Redesigning a minibinder against an IS6 family transposase

The target was an IS6 family transposase from a Thermoplasmatales archaeon.

Target sequence: MLRSLVTKLSRQWYHKLARLFTNSKKYRRCIAIDETKIKIGNKWHYIWAAIDIETWEILGIMVTDWRTSIDVIKFVRSFLPYCENKSLIKIDRAPWYKWALQRMGLQYEHETFGERNAIEGWFDILKARLEKFWKHFPSNASKESVKRRVTAFVVIYNLEVRIS

Starting binder sequence: SKRLRRKIREAVRFVKEMLQEMFEDMKEFIKEVQEEKEKNDSISEDDVEEAIEEAQAFFAEMAEELLDLAVRIVKKLLREMKKEQ

Structure prediction before any mutation:
Amino acid sequence: MLRSLVTKLSRQWYHKLARLFTNSKKYRRCIAIDETKIKIGNKWHYIWAAIDIETWEILGIMVTDWRTSIDVIKFVRSFLPYCENKSLIKIDRAPWYKWALQRMGLQYEHETFGERNAIEGWFDILKARLEKFWKHFPSNASKESVKRRVTAFVVIYNLEVRIS
Amino acid sequence: SKRLRRKIREAVRFVKEMLQEMFEDMKEFIKEVQEEKEKNDSISEDDVEEAIEEAQAFFAEMAEELLDLAVRIVKKLLREMKKEQ
């Protein structure tokens, strides 16, 4: 009964934080893209993140049901506006990246071992911070609600890295 | 260190403004809950207290995150200022 007002409050707050997500458009030499699995209710979903590996800013977040080349194209289009240039894209060897990046005219390289460890570390940090707020999260939450919560914590993360 | 001090002030200002917004949102939430109780006789004072406690718990966790952020930023910048000596 009043539970819906509490849920509305939390959704409005995450929306408020997520709307603060912003990135300056600038030259970005190298951007890593990766995804991680997340379980929402009984279904697995994927959270995609794009990281500027020189500034460590997160340039974009996307939540999908699948990992397809179409998802890669959609995701890359979402963060390219923050780039003045066609950045070098760092990827793992997953099959969905190569065709998508070639179609978009973007150069790519495979992540080094050190870069992969760093990117996995960033996903670990993001997931740990999400865990603090996830416990008030209904098991049937929409992908868009998940995206807003992830984006809210990315806003907090980006503030920290931009100050350093 | 002028640049570093400005960054500290910006981080503190952001956290202060977000905490102020949380306080205002909590006041508005209490108003909304009380209005809903007045519309609906089936809502008890215990229901109202439970909803307020849940909202307080949510905002307490968010405030902790923002304060932790501020502490980490200030500690990092103070270490950078010491290196400049």

All structures and binding outcomes described here were predicted by computer, not measured.

1. Phe14Val/Val48Leu weakened predicted binding relative to the starting design, which stayed on as the template, the best design so far. In the binder's first helix, Val14 lay against the target's Leu159, as Phe14 had. Position 48, in the second helix, only grazed target Leu2 before and after. Shrinking an aromatic ring to valine may have cost hydrophobic packing, although binder Glu21 also lost its salt bridge to target Lys16.

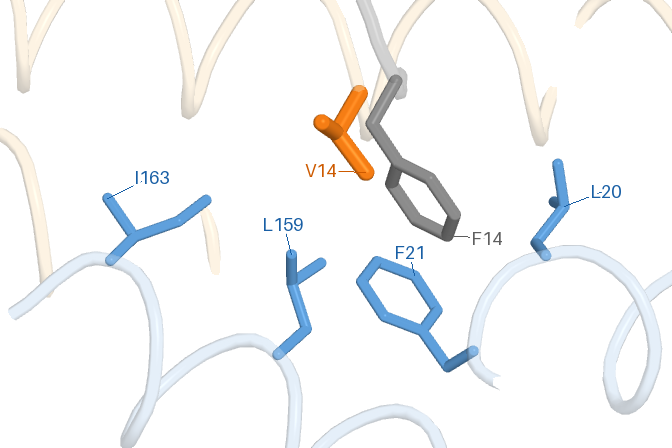
Phe14Val, with the old side chain in gray, the new one in orange, and target residues Leu20, Phe21, Leu159 and Ile163 in blue. These views use one predicted model apiece and draw its polar contacts as dashes; the text follows the consensus of the predictions, so the two can differ.

2. Phe14Met/Ser42Gly gave a poorer predicted binder and was set aside. Met14 kept the contact with target Leu159, while loop position 42 had no lasting contact in either form. Both replacements of Phe14 had thus fared worse, suggesting that a rigid ring suited this site, but neither was tested alone.

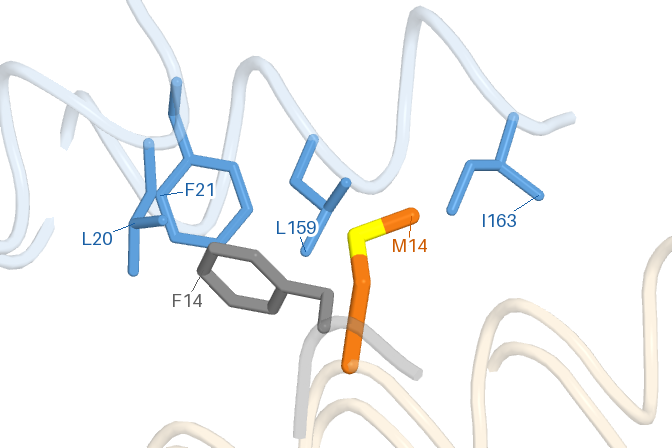
Phe14Met beside target residues Leu20, Phe21, Leu159 and Ile163.

3. With Phe58Glu/Met62Leu/Glu64Asp, predicted binding was stronger, and this design became the template. In the second helix, Phe58 had rested against the target's Ser10, Trp13 and Tyr14. Glu58 kept the Ser10 contact and formed a hydrogen bond to target His136 and a salt bridge to target Arg149. Leu62, like the methionine, touched target Trp13 and Tyr14, but exchanged Phe133 for Leu17, which binder Phe14 and Met18 now reached too. Position 64 made no steady contact. Charge pairing beside a better-fitted hydrophobic patch could explain the gain, though the swaps cannot be credited separately.

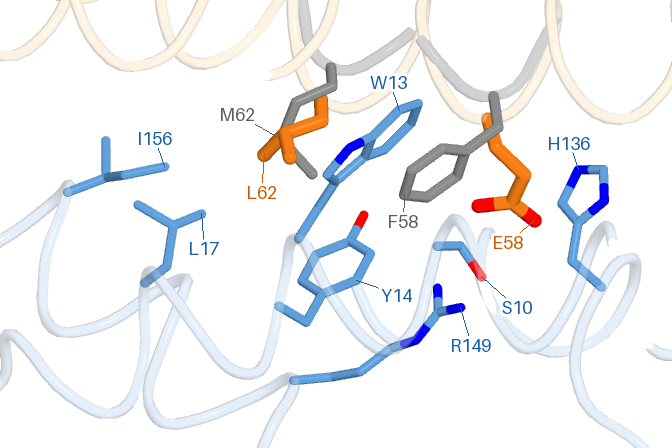
Phe58Glu/Met62Leu among target residues including Ser10, Trp13, Tyr14, Leu17, His136 and Arg149.

4. Val48Ala/Glu61Phe was expected to hurt binding, so the template was retained. Glu61, in the second helix, had only skimmed the target, whereas Phe61 settled against target Phe133 and Arg149. However, binder Glu58 parted from target His136, and binder Leu62 from target Leu17. Position 48 stayed at the margin of the interface. Those losses, or the smaller side chain at 48, may have outweighed the ring's new contacts.

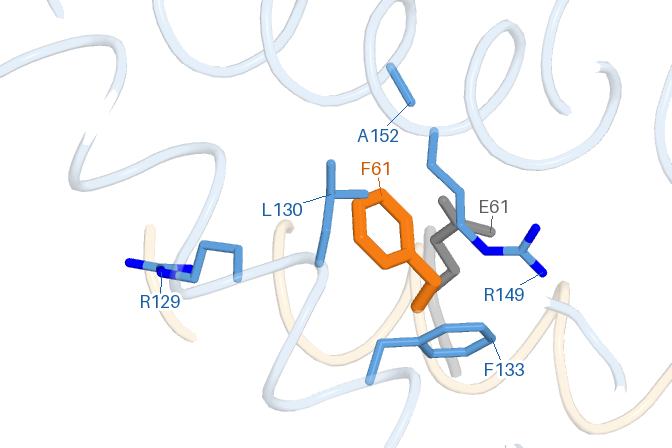
Glu61Phe near target Arg129, Leu130, Phe133, Arg149 and Ala152, with the old binder overlaid on the new pose.

5. Lys7Arg/Asn40Ser/Ile73Met left predicted binding about the same and was not adopted. In the first helix, Lys7 had hydrogen-bonded to the backbone of target Arg162 and leaned on Ile163; Arg7 merely brushed both. Loop position 40 lost a faint contact with target Met1. In the second helix, Met73 kept target Ile163 and added Glu160. Small gains and losses may have cancelled.

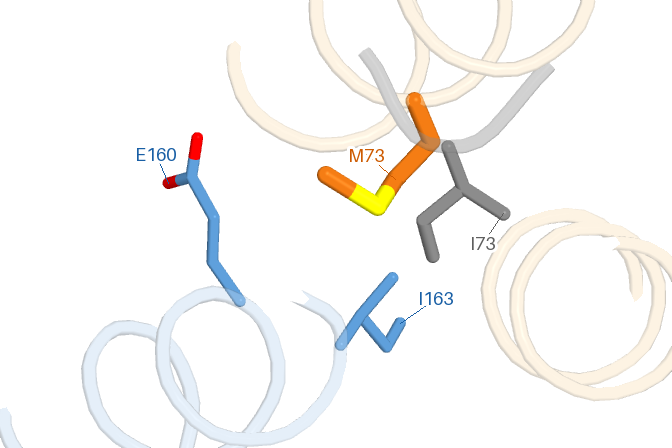
Ile73Met next to target Glu160 and Ile163.

6. Ala11Ile/Glu36Gly produced a far poorer predicted binder, which was discarded. Both sites lay in the first helix, where Ala11 had been in glancing contact with target Ile163 and Glu36 had rested on target Leu2. The variant could not be placed reliably on the target, so contacts cannot explain the result. Crowding by isoleucine and loosening of the helix by glycine are both possible causes.

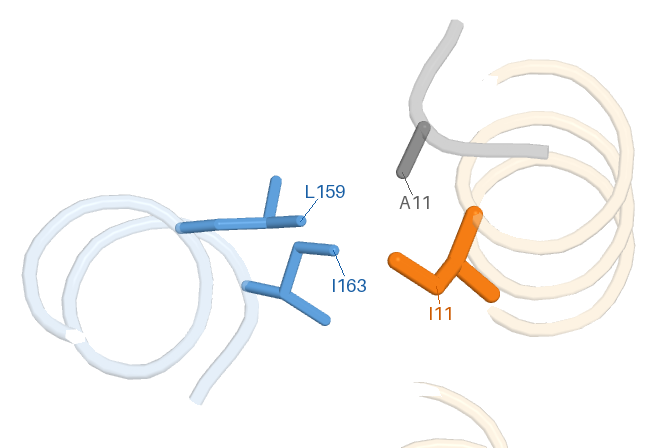
Ala11Ile shown with target Leu159 and Ile163.

7. Ala57Asn/Leu69Phe was expected to help binding, and both swaps entered the template. In the second helix, Asn57 made fuller contact with target His136 than alanine had, while its neighbor Glu58 let go of that histidine. Phe69 covered the same target residues as the leucine, namely Ile156, Leu159 and Glu160, and binder Ile8 picked up target Ile163. The broader ring may have filled this largely hydrophobic surface better, but Asn57 could equally have contributed.

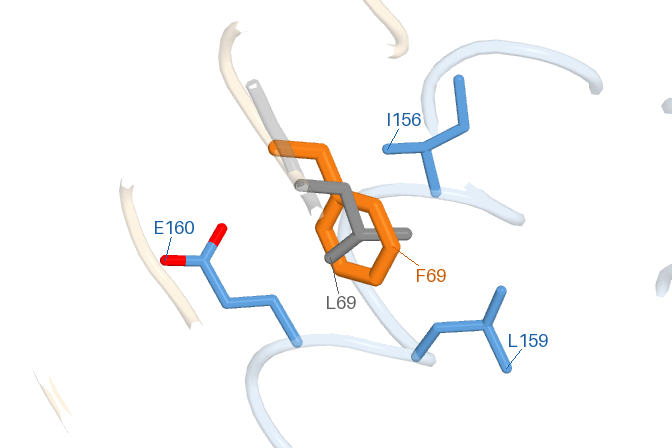
Leu69Phe against target Ile156, Leu159 and Glu160.

8. After Ala11Leu/Val33Tyr, predicted binding was much weaker, and the template stood. In the first helix, Val33 had sat against target Leu2 and Ala11 close to target Ile163. No trustworthy arrangement of the new complex emerged, leaving no contacts to compare. As in step 6, a larger residue at 11 accompanied a large loss, hinting at limited room there, although the bulky Tyr33 could also have been responsible.

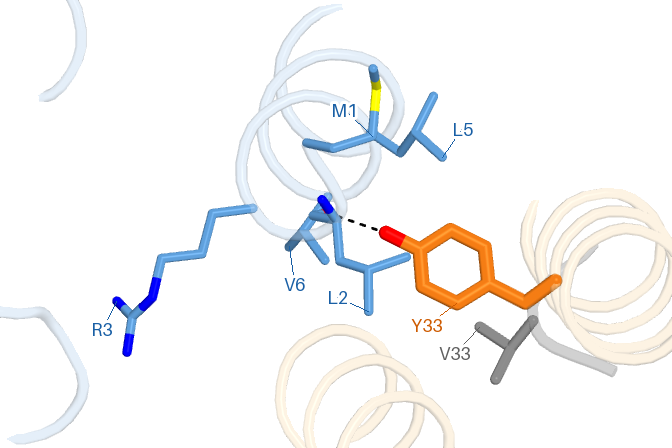
Val33Tyr with target residues Met1, Leu2, Arg3, Leu5 and Val6.

9. Glu54Ala/Phe59Arg made little difference to predicted binding and was not carried forward. Both second-helix positions kept their target partners, Val6 for residue 54 and Trp13 for residue 59. Arginine can lie along a tryptophan ring, which may be why it could stand in for phenylalanine. The charge at 54 appeared dispensable.

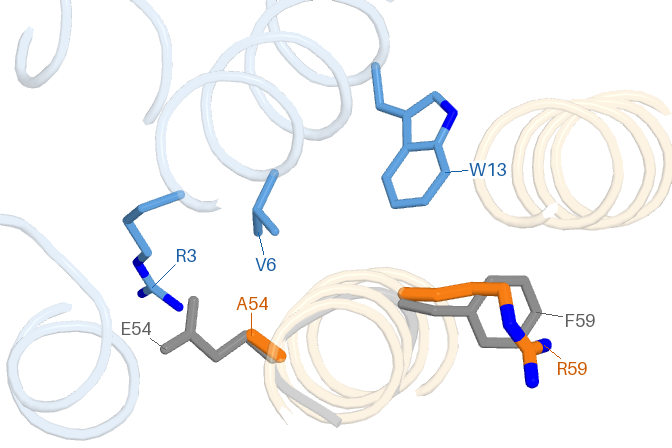
Glu54Ala/Phe59Arg near target Arg3, Val6 and Trp13.

10. Glu61Phe/Glu65Leu yielded a better predicted binder, which took over as the template. Glu61 had touched target Phe133; Phe61 also reached Tyr14, Arg129, Leu130 and Arg149. One turn along the second helix, Glu65 had contacted target Phe133 and formed a salt bridge with Arg129, whereas Leu65 met the target's nonpolar Ala152, Phe153 and Ile156. Binder Asn57 gained hydrogen bonds to target Arg149 and the Phe133 backbone, and binder Glu58 to target Tyr14. Replacing the charges probably let this helix face settle onto a hydrophobic surface. Since Phe61 had been part of a loss in step 4, any benefit from it seemed to depend on the rest of the binder, perhaps on Leu65.

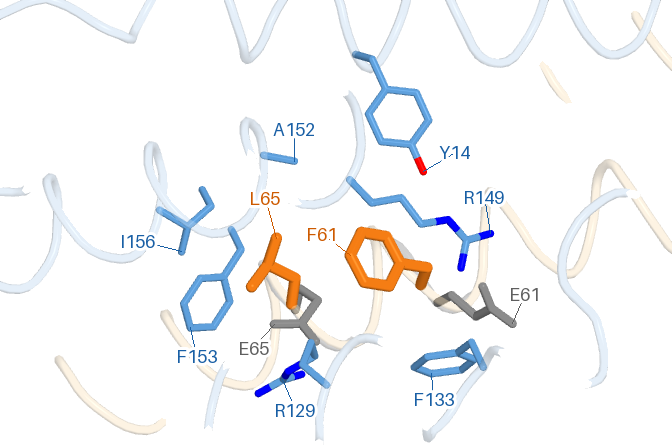
Glu61Phe/Glu65Leu among target Tyr14, Arg129, Phe133, Arg149, Ala152, Phe153 and Ile156.

11. Glu21Asn/Glu54Asp/Leu65Tyr led to weaker predicted binding and was dropped. In the first helix, neutral Asn21 gave up the salt bridge to target Lys16. Asp54 stayed on target Val6. Tyr65 kept target Phe153 and Ile156 but lost Ala152, and the hydrogen bonds that binder Asn57 and Glu58 had just acquired disappeared. Either the missing charge or the larger, more polar residue at 65 could account for the decline.

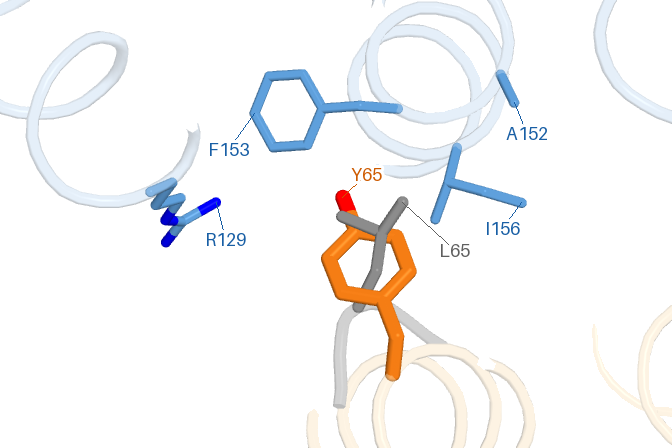
Leu65Tyr beside target Arg129, Ala152, Phe153 and Ile156.

12. With Ala51Ile/Phe59Trp, predicted binding was essentially unchanged, and the template was kept. In the second helix, Ile51 extended alanine's contact with target Leu2 to Arg3 and Val6, while Trp59 lay on target Trp13 as the phenylalanine had. The added contact brought no evident benefit, and position 59 again appeared tolerant.

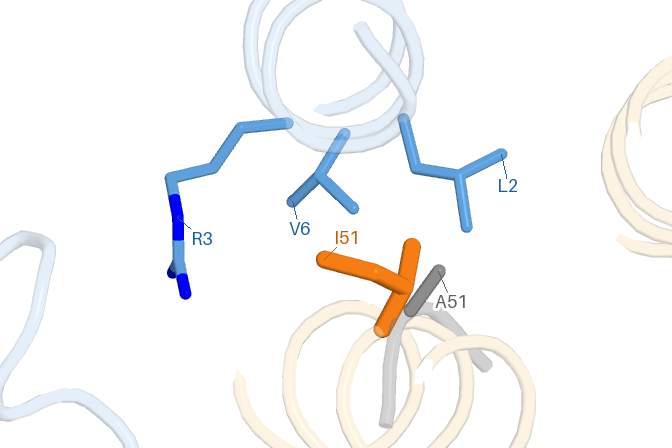
Ala51Ile alongside target Leu2, Arg3 and Val6.

13. Met22Trp/Met26Trp/Asp64Gln was expected to hurt binding and was left behind. Both first-helix methionines had touched target Trp13. The tryptophans kept that partner, with Trp22 adding hydrogen bonding to it and contact with target Leu17, and Trp26 reaching target Leu9. Asp64, by now engaged in salt bridges with target Arg129 and Lys132, gave way to a glutamine that retained only the contact with target Phe133. The lost charge may have mattered more than the added packing, or the large rings may have fitted awkwardly.

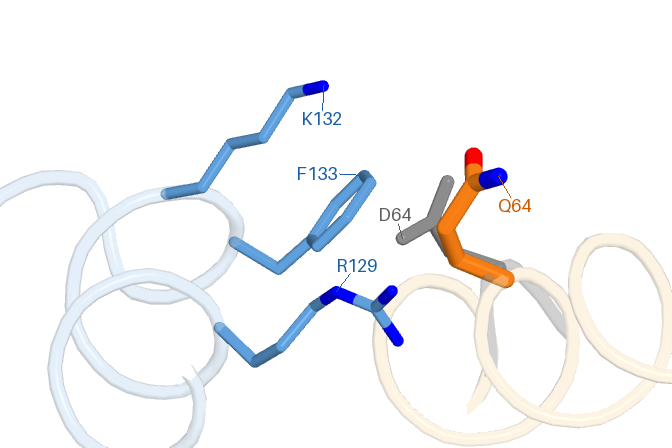
Asp64Gln near target Arg129, Lys132 and Phe133.

14. Ile43Tyr/Leu62Phe/Leu65Tyr made predicted binding far weaker, leaving the template in place. In the loop, Tyr43 added target Met1 to the existing Leu2 contact, and in the second helix Phe62 added target Leu17 to Trp13 and Tyr14. Tyr65 traded target Ala152 for Arg129 and hydrogen-bonded to the backbone of target Phe153. Meanwhile, binder Asn57 lost its hold on target Phe133, His136 and Arg149. Both designs containing Tyr65 lacked the Asn57 hydrogen bonds, so extra bulk may have shifted the helix, though tyrosine was never tested alone.

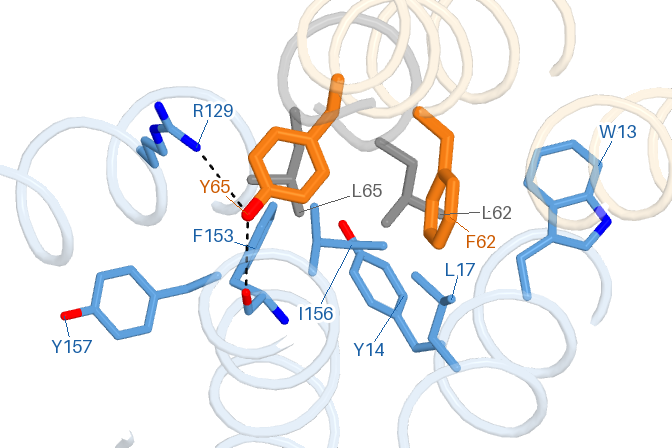
Leu62Phe/Leu65Tyr among target residues including Trp13, Tyr14, Leu17, Arg129, Phe153 and Ile156.

15. Glu58Leu/Phe61Lys resulted in a much poorer predicted binder and was not kept. Leu58 stayed against target Ser10 and Tyr14 and reached Leu9, but could form neither the hydrogen bond to Tyr14 nor the salt bridge to target Arg149. Of the ring's target partners, Lys61 retained only Phe133. Removing an acid and adding a positive charge near the target's arginines probably compounded the loss of packing.

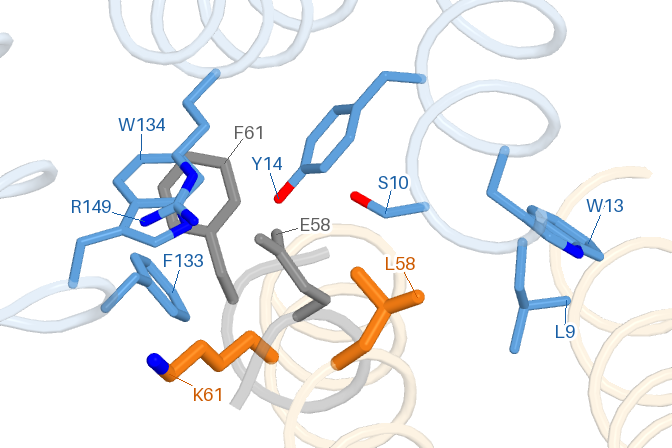
Glu58Leu/Phe61Lys with target residues including Leu9, Ser10, Tyr14, Phe133 and Arg149.

The best design was the template from step 10, a far better predicted binder than the start, with a confidently modelled interface. It carried Ala57Asn/Phe58Glu/Glu61Phe/Met62Leu/Glu64Asp/Glu65Leu/Leu69Phe, all in the second helix.

Final binder sequence: SKRLRRKIREAVRFVKEMLQEMFEDMKEFIKEVQEEKEKNDSISEDDVEEAIEEAQNEFAFLADLLLDFAVRIVKKLLREMKKEQ

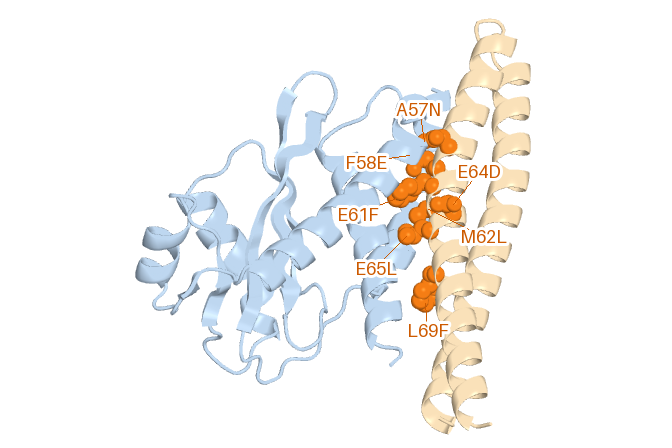
The final complex, with the target in pale blue, the binder in pale orange, and side chains that differ from the start as orange spheres.

Against this target, the predictions favored a second helix with a hydrophobic center and polar edges. The center comprised Phe61 against target Tyr14, Leu130 and Phe133, Leu62 against target Trp13 and Tyr14, Leu65 against target Ala152, Phe153 and Ile156, and Phe69 against target Ile156, Leu159 and Ile163. At the edges, acidic binder residues at 58 and 64 paired with the target's Arg149, Arg129 and Lys132, and binder Asn57 supplied hydrogen bonds. The favored first helix kept Phe14 near target Leu17 and Leu20, methionines around target Trp13, and Glu21 opposite target Lys16. Binder positions 51, 54 and 59 accepted some changes without predicted gain.

Because swaps always came in groups, advice on single sites remains an inference. Within that limit, the predictions argued against enlarging the binder's Ala11, replacing Phe14, putting aromatic rings at 62 or 65, placing a positive charge at 61, or removing the acids that faced the target's basic side chains.